# Side-chain changes in a minibinder for a Nocardioides WXG protein

The target is a Nocardioides protein of the WXG100 family: MSNSMQGMDTDQGREVGQNMGSQAGQVAGMVSSISAMIQGLKWTGSDRETFESDWSGSFAPQANNASQTLEEQGRTLVWHADRQDAASS

The starting design is a 93-residue, three-helix minibinder: DKESEELARLARFLTESPSDNPGSDEDFAKIFLETLLKFIELILRWVDRLLKILDDEDDDEAKAKLKRYKSKLKRIKSKAERRLRRVERKEKQ

A model of the two together, with the target as the first chain:
């Protein structure tokens, strides 16, 4: 039993999936670039060691997982919008 | 690192949210946007911390690059916030 009043606006869902999925990919690219920058920086002190340890050991792996998931779910939103349009016709 | 755990939990929720229930699509778009916003906010905090640490250093190229990333992240955040408000208005209509 389908209820078209319950679903999202398919144009809105498609736009979110396409545009914000693309933006999520750009954010993921920045995380990768920041990781590379941190490894190449010439900096000293305990603040560096703490930041590098927290970034490389904890935050960056989770950010990479989240960005991969966000890119995948952006595509899923587009697929759902396309499927809903097909069902309505 | 509590913020990293929160981000990982939200990302797993996105992966597990699709169900056989057709009524979850609007909630999925909202949760997607909220997760993206949290992701950007966490990265901005780390960029600000890194910029503060680098304030005493001579690496002007790294600082400039991070400031450009901060600006780009803020633009993406604004785009996501606008879309979230639009999704929330449709939910009420």
């Amino acid at each position: 039993m389908s209820n078209s009043m319950q679903g999202m606006d398919t144009d809105q869902g498609r736009e979110v999936g396409q545009n914000m999925g693309s933006q999520a990919g750009q954010v993921a690219g920045m995380v990768s670039s920041i990781s590379a920058m941190i490894q190449g920086l010439k900096w000293t002190g305990s603040d560096r060691e703490t930041f590098e340890s927290d970034w490389s050991g904890s935050f960056a792996p989770q950010a990479n997982n989240a960005s991969q998931t966000l890119e995948e779910q952006g595509r899923t939103l587009v697929w759902h919008a396309d499927r809903q349009d097909a069902a309505s016709s | 690192d509590k913020e990293s755990e929160e981000l990982a939990r939200l990302a797993r929720f996105l992966t597990e949210s699709p169900s056989d229930n057709p009524g979850s699509d609007e909630d999925f778009a909202k949760i997607f946007l909220e997760t993206l916003l949290k992701f950007i906010e966490l990265i901005l905090r780390w960029v600000d911390r890194l910029l503060k640490i680098l304030d005493d250093e001579d690496d002007d190229e790294a600082k400039a690059k991070l400031k450009r990333y901060k600006s780009k992240l803020k633009r993406i955040k604004s785009k996501a916030e606008r879309r979230l408000r639009r999704v929330e208005r449709k939910e009420k209509q």

The site is long and largely helical. The binder's first helix lies along target Phe59 to Leu70, and its third follows the stretch from Gln12 to Met37. Its second helix runs the length of the site, from target Met8 and His80, past Met20 and Leu70, to an aromatic cluster of Trp43, Phe51, Trp55 and Phe59.

All structures and binding changes described here are computed predictions, not experimental observations. Each variant alters the binder and is compared with the running best.

## Glu26 to Lys and Trp46 to Ala

Glu26 touches target Met8, while Trp46 lies against target Phe51, Asp54, Trp55 and Phe59. The variant scores above the starting design and becomes the running best. Lys26 finds no lasting partner, and Ala46 keeps target Trp55 and Phe59. Binder Glu3 and Ser4 now reach Phe59 too. Removing the bulky indole may let the helices settle together, although either change could be responsible.

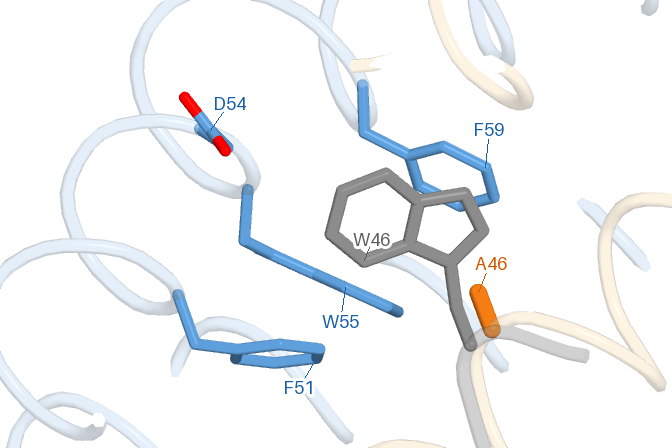
Trp46 to Ala beside target Phe51, Asp54, Trp55 and Phe59, with the old side chain gray, the new one orange and target residues blue. Here and below, any dashes link polar atoms that lie close in one sampled model; the text counts only contacts that most of the models share.

## Ile43 to Val and Ala80 to Leu

Ile43 meets target Val27, Val31 and Phe59, and Ala80 grazes target Met20. The pair scores level with the running best and is set aside. Val43 loses Phe59 but retains both valines, which may suffice. Leu80 makes no persistent contact.

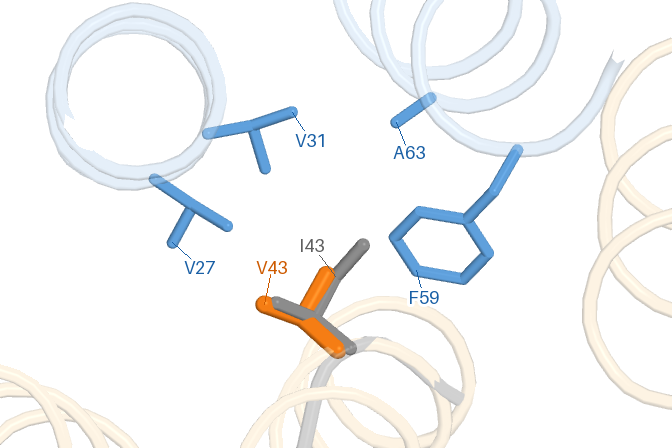
Ile43 to Val, with target Val27, Val31, Phe59 and Ala63.

## Leu14 to Tyr and Ile76 to Asn

Leu14 rests on target Thr69 and Leu70, its backbone hydrogen-bonded to Gln73. Ile76 touches target Gln23. This variant scores below the running best and is dropped. Tyr14 touches only Gln73, while Asn76 hydrogen-bonds to Gln23. The new polar bonds may not repay the lost nonpolar packing.

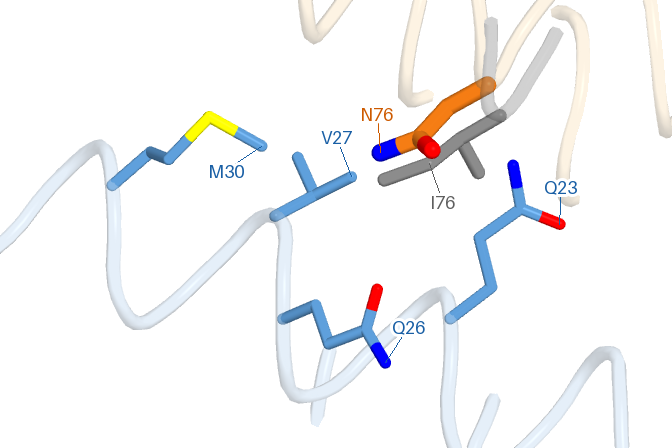
Ile76 to Asn, with target Gln23, Gln26, Val27 and Met30.

## Glu57 to Ala and Ala62 to Ser

Glu57, in a loop, brushes target Lys42 and Trp43, and Ala62 touches target Met37. The result is essentially a tie, and neither change is kept. Ala57 only skims target Arg48, and Ser62 preserves the Met37 contact, suggesting tolerant positions at the rim.

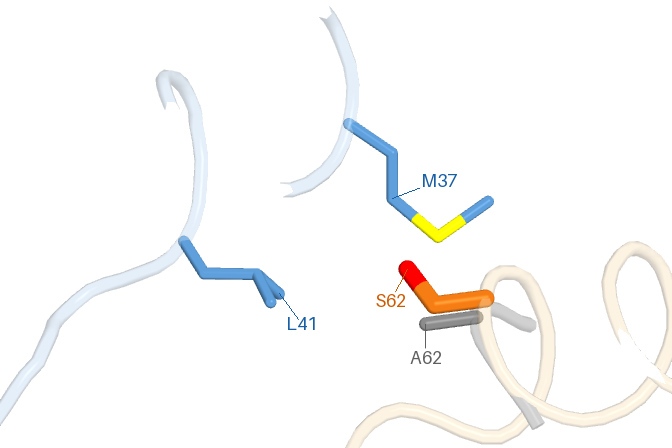
Ala62 to Ser, with target Met37 and Leu41.

## Asp25 to Ile and Ala29 to Leu

Asp25 lies at the fringe of target His80 and Gln84, and Ala29 sits on target Leu77. The variant scores about even, so the running best stands. Ile25 packs against target Thr10, His80, Ala81 and Gln84, while Leu29 trades Leu77 for Gln12, Gly13 and Val16. Binder Ala11 and Leu33 each lose a contact, so gains and losses may cancel.

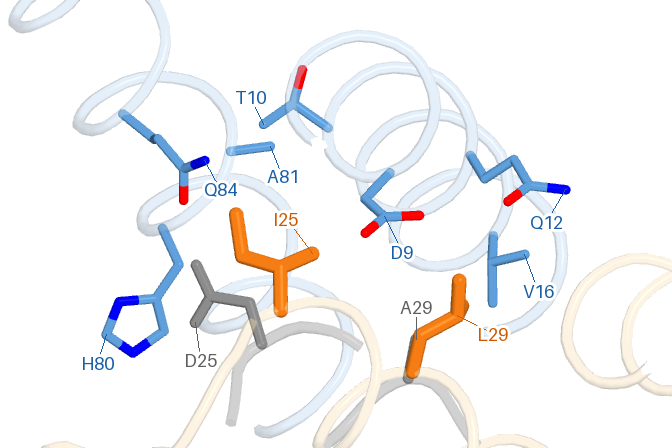
Asp25 to Ile and Ala29 to Leu, with target Asp9, Thr10, Gln12, Val16, His80, Ala81 and Gln84.

## Pro18 to Met and Phe28 to Lys

Pro18 has no regular partner, whereas Phe28 covers target Gln73, Thr76, Leu77 and His80. Together the changes score above the running best, and both are carried forward. Met18 takes over Gln73 and Leu77, and Lys28 retains only His80. A flexible methionine may fit this patch better than the rigid ring, though the two effects cannot be separated.

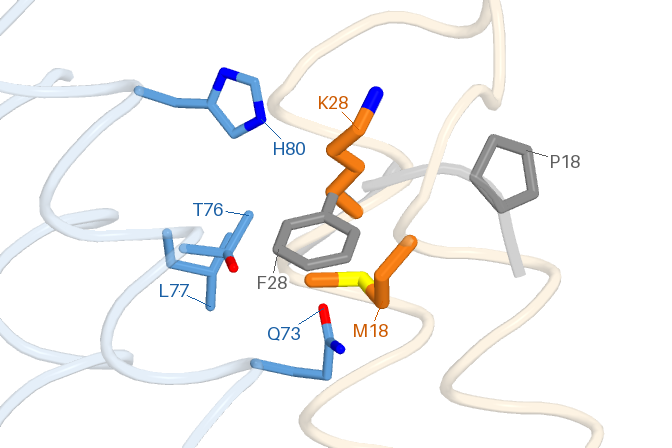
Pro18 to Met and Phe28 to Lys, with target Gln73, Thr76, Leu77 and His80.

## Phe39 to Trp

Phe39 sits among target Val27, Ala63, Ala66, Ser67 and Leu70. Tryptophan scores much the same and is not adopted. It exchanges Ala66 for Ala24 and hydrogen-bonds to the backbone of Ala63. The small residues lining this pocket apparently leave room for either ring.

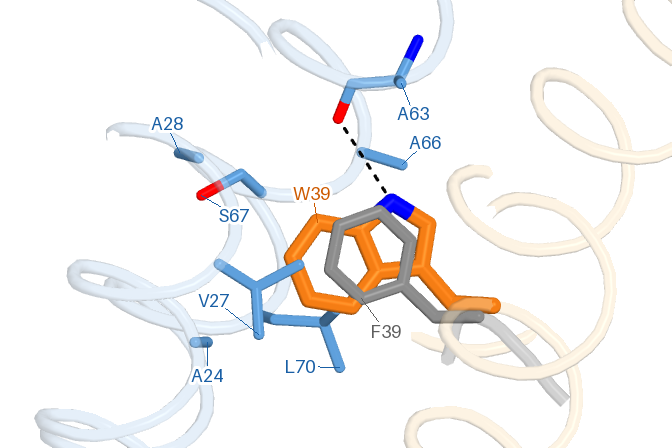
Phe39 to Trp, with target Ala24, Val27, Ala28, Ala63, Ala66, Ser67 and Leu70.

## Ala46 to Trp and Lys72 to Trp

Ala46 touches target Trp55 and Phe59, and Lys72 lies on target Met30. The variant scores far below the running best and is discarded. Trp46 regains target Phe51 and Asp54, and Trp72 adds a hydrogen bond to target Gln26, so lost contacts do not explain the fall. Crowding at 46 would agree with the first variant, but Trp72 may share the cost.

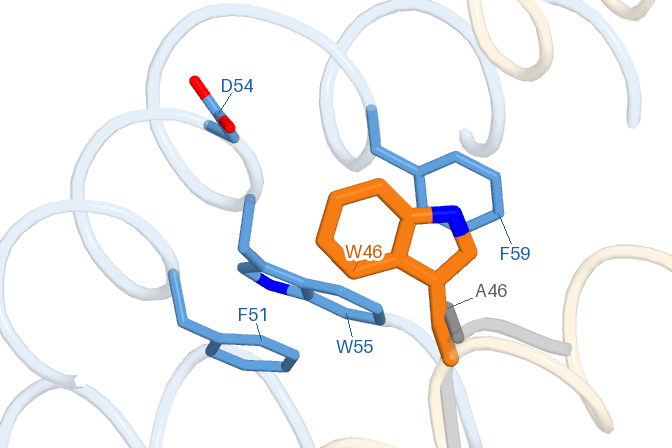
Ala46 to Trp, with target Phe51, Asp54, Trp55 and Phe59.

## Ile53 to Ala and Asp59 to Ser

Ile53 contacts target Trp43, Asp47 and Phe51, while Asp59 is in marginal contact with target Leu41. The outcome is little changed, and the running best stays. Ala53 keeps only Trp43, and Ser59 remains peripheral. New hydrogen bonds from binder Glu57 to target Thr44 may offset the lost packing.

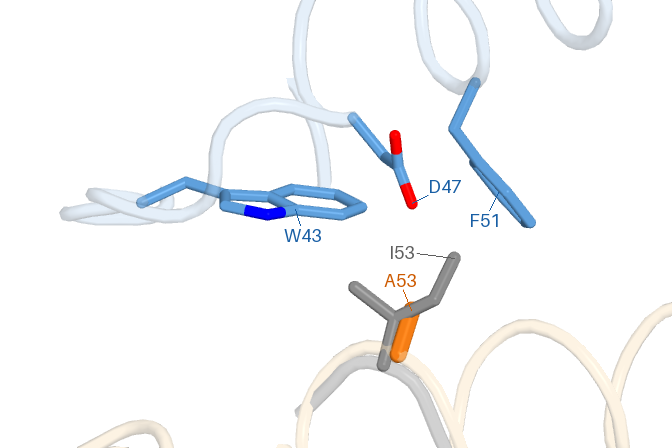
Ile53 to Ala, with target Trp43, Asp47 and Phe51.

## Asp1 to Arg and Leu50 to Asn

Asp1 sits near the like charge of target Asp54, and Leu50 nestles among target Ile38, Trp43 and Phe51. This pair scores far below the running best and is abandoned. No reliable bound arrangement is predicted. Burying a polar amide among nonpolar side chains is the likelier cause, though Arg1 is not tested alone.

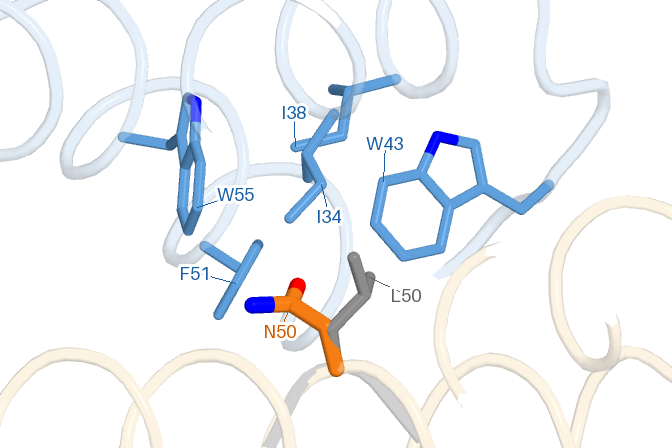
Leu50 to Asn, laid onto the earlier design's pose, with target Ile34, Ile38, Trp43, Phe51 and Trp55.

## Ala11 to Pro and Arg49 to Phe

Ala11 faces target Ala66 and Thr69, and Arg49 leans on target Phe51. Scoring on a par with the running best, the variant is not retained. Pro11 adds target Asn65, and Phe49 keeps Phe51. The arginine's nonpolar stem may already supply what a ring offers here.

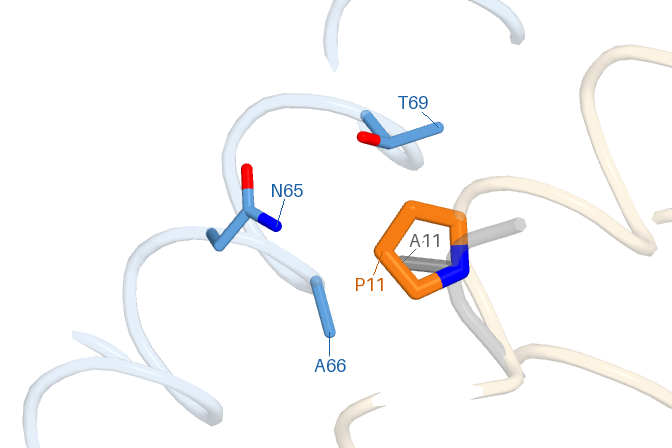
Ala11 to Pro, with target Asn65, Ala66 and Thr69.

## Leu36 to Ala and Leu50 to Ile

Leu36 bridges target Met20, Ala24 and Leu70, while Leu50 meets target Ile38, Trp43 and Phe51. The variant scores far below the running best and goes no further. The binder shifts, with Ala36 scarcely reaching Met20 and Leu70, and Ile50 touching Phe51 and Trp55 but losing Ile38 and Trp43. A cavity at 36, an ill-fitting branch at 50, or both could be responsible.

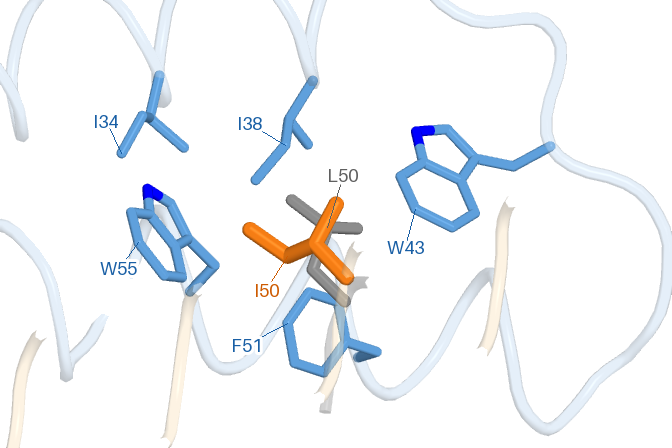
Leu50 to Ile, with target Ile34, Ile38, Trp43, Phe51 and Trp55.

## Leu33 to Glu

Leu33 lies against target Val16 and Met20. Glutamate scores below the running best, so leucine stays. Glu33 loses Met20, and binder Phe32 and Leu36 both lose target Leu70. A carboxylate probably suits this nonpolar patch poorly and unsettles the neighbouring packing.

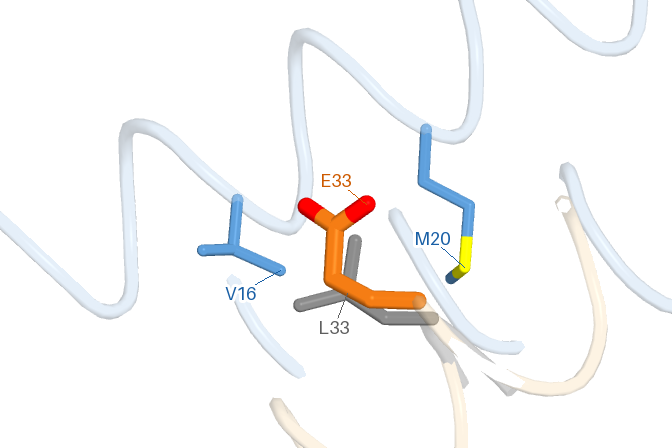
Leu33 to Glu, with target Val16 and Met20.

## Met18 to Thr and Lys65 to Tyr

Met18 spans target Gln73 and Leu77, and Lys65 touches target Met37. The combination scores far below the running best and is left behind. Thr18 only grazes Gln73, while Tyr65 keeps Met37 and adds target Ser33. Threonine seems too short to cover Leu77, although the tyrosine may also contribute, since binder Ala62 loses Met37.

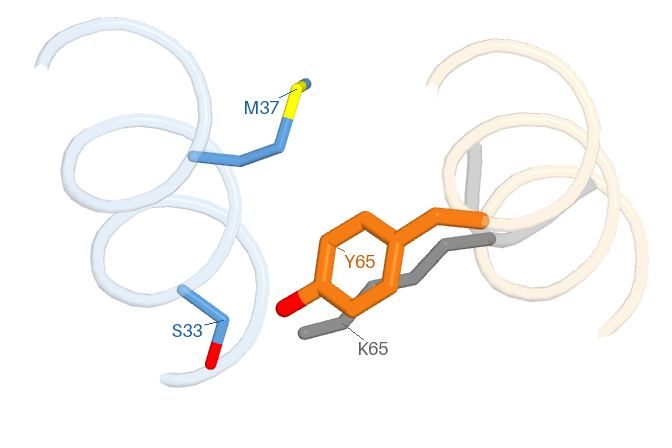
Lys65 to Tyr, with target Ser33 and Met37.

## Asp25 to Leu

Asp25 touches only target His80. Leucine scores above the running best and is carried forward. It contacts target Met8, Thr10, Leu77, His80 and Ala81, and binder Ala29 regains Leu77. Leucine likely fills a mostly nonpolar recess that aspartate cannot. The earlier Ile25 brought no gain, but it missed Met8 and Leu77 and came paired with Leu29.

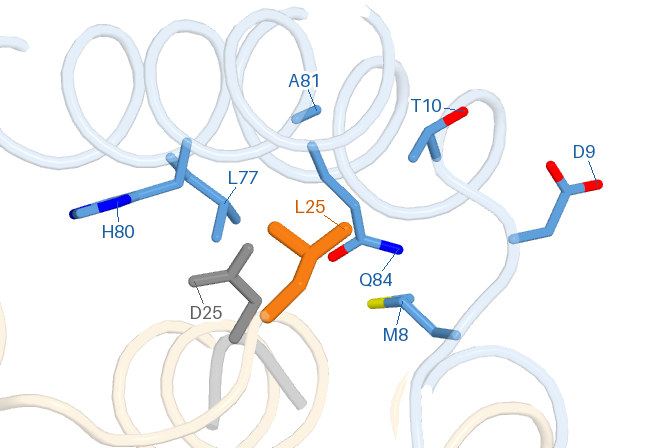
Asp25 to Leu, with target Met8, Asp9, Thr10, Leu77, His80, Ala81 and Gln84.

## Phe32 to Leu and Leu33 to Ile

Phe32 reaches target Val16, Met20, Leu70, Gln73 and Gly74, while Leu33 shares Val16 and Met20. The variant scores close to the running best and does not replace it. Leu32 keeps just Met20 and Gln73, and Ile33 preserves both partners. Staying nonpolar may matter more here than exact shape.

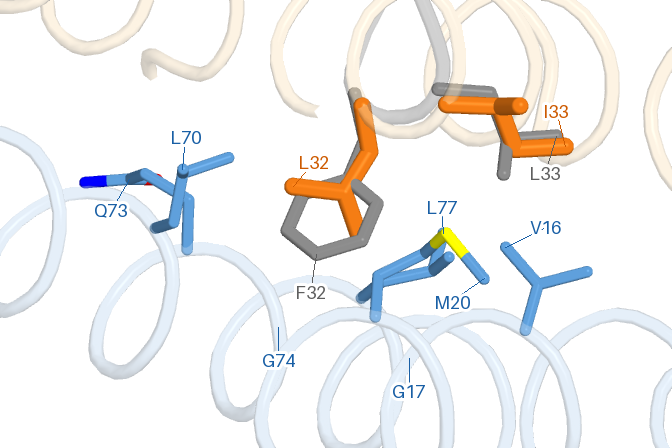
Phe32 to Leu and Leu33 to Ile, with target Val16, Gly17, Met20, Leu70, Gln73, Gly74 and Leu77.

## Ile53 to Phe and Glu57 to Asp

Ile53 touches target Phe51, and Glu57 has no stable partner. There is no appreciable difference in outcome, and neither change is kept. Phe53 adds target Asp47 and Arg48, and Asp57 forms a salt bridge with Arg48. Such edge contacts may be worth little because water competes for them.

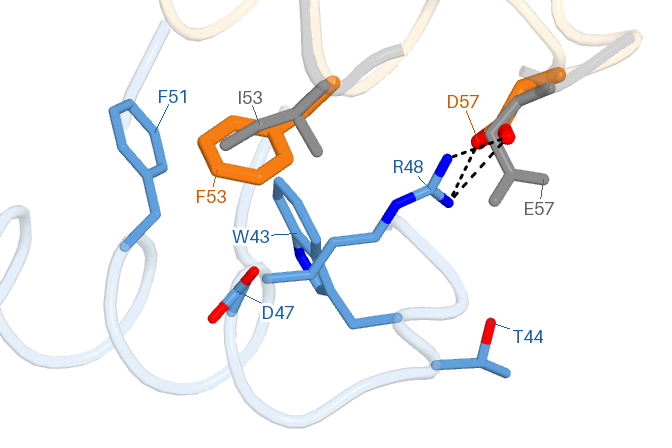
Ile53 to Phe and Glu57 to Asp, with target Trp43, Thr44, Asp47, Arg48 and Phe51.

## Ala62 to Asn

Ala62 rests on target Met37. Asparagine scores alike, leaving the running best unchanged. Like serine earlier, it keeps that contact, suggesting that a small polar group can stay exposed here.

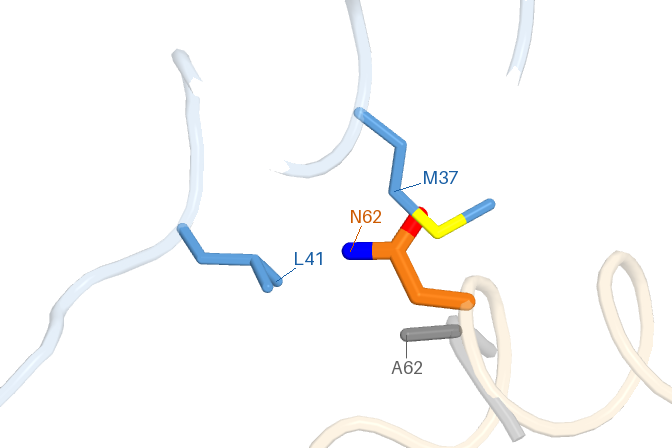
Ala62 to Asn, with target Met37 and Leu41.

## What the target wants from a binder

The overall best design carries Met18, Leu25, Lys26, Lys28 and Ala46. It scores far above the start, and its interface is predicted with confidence.

Its sequence is: DKESEELARLARFLTESMSDNPGSLKDKAKIFLETLLKFIELILRAVDRLLKILDDEDDDEAKAKLKRYKSKLKRIKSKAERRLRRVERKEKQ

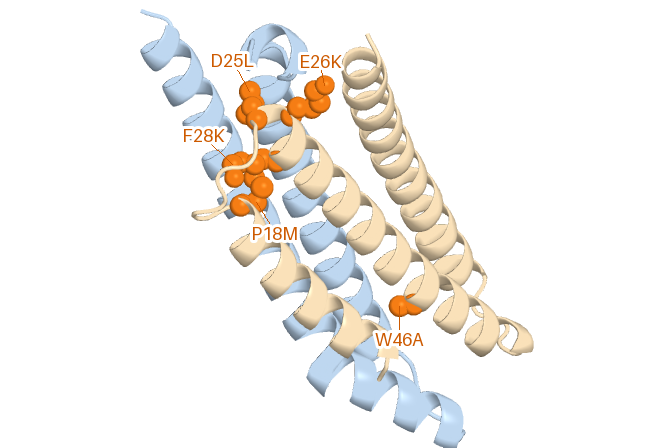
The final complex, with the target pale blue, the binder pale orange and the side chains that differ from the start as orange spheres.

The predictions favor a continuous nonpolar face on the binder's second helix. At one end, Leu25 fills the recess between target Met8 and Leu77, with the first helix's long Met18 also covering Leu77. In the middle, binder positions 32, 33, 36 and 39 cover target Val16, Met20, Val27 and Leu70. Leucine or isoleucine serves at 33, and phenylalanine or tryptophan at 39. At the aromatic end, the favored pairing is a small Ala46 with Leu50 against target Ile38 and Phe51.

The clearest thing to avoid is an acidic side chain at binder position 33 or 25. Evidence from paired changes also argues against shortening Met18 or Leu36, replacing Leu50 with asparagine or isoleucine, and placing bulky rings at 14 or 46. Rim positions 53, 57 and 62 tolerate varied side chains, but added contacts there bring no predicted gain in binding.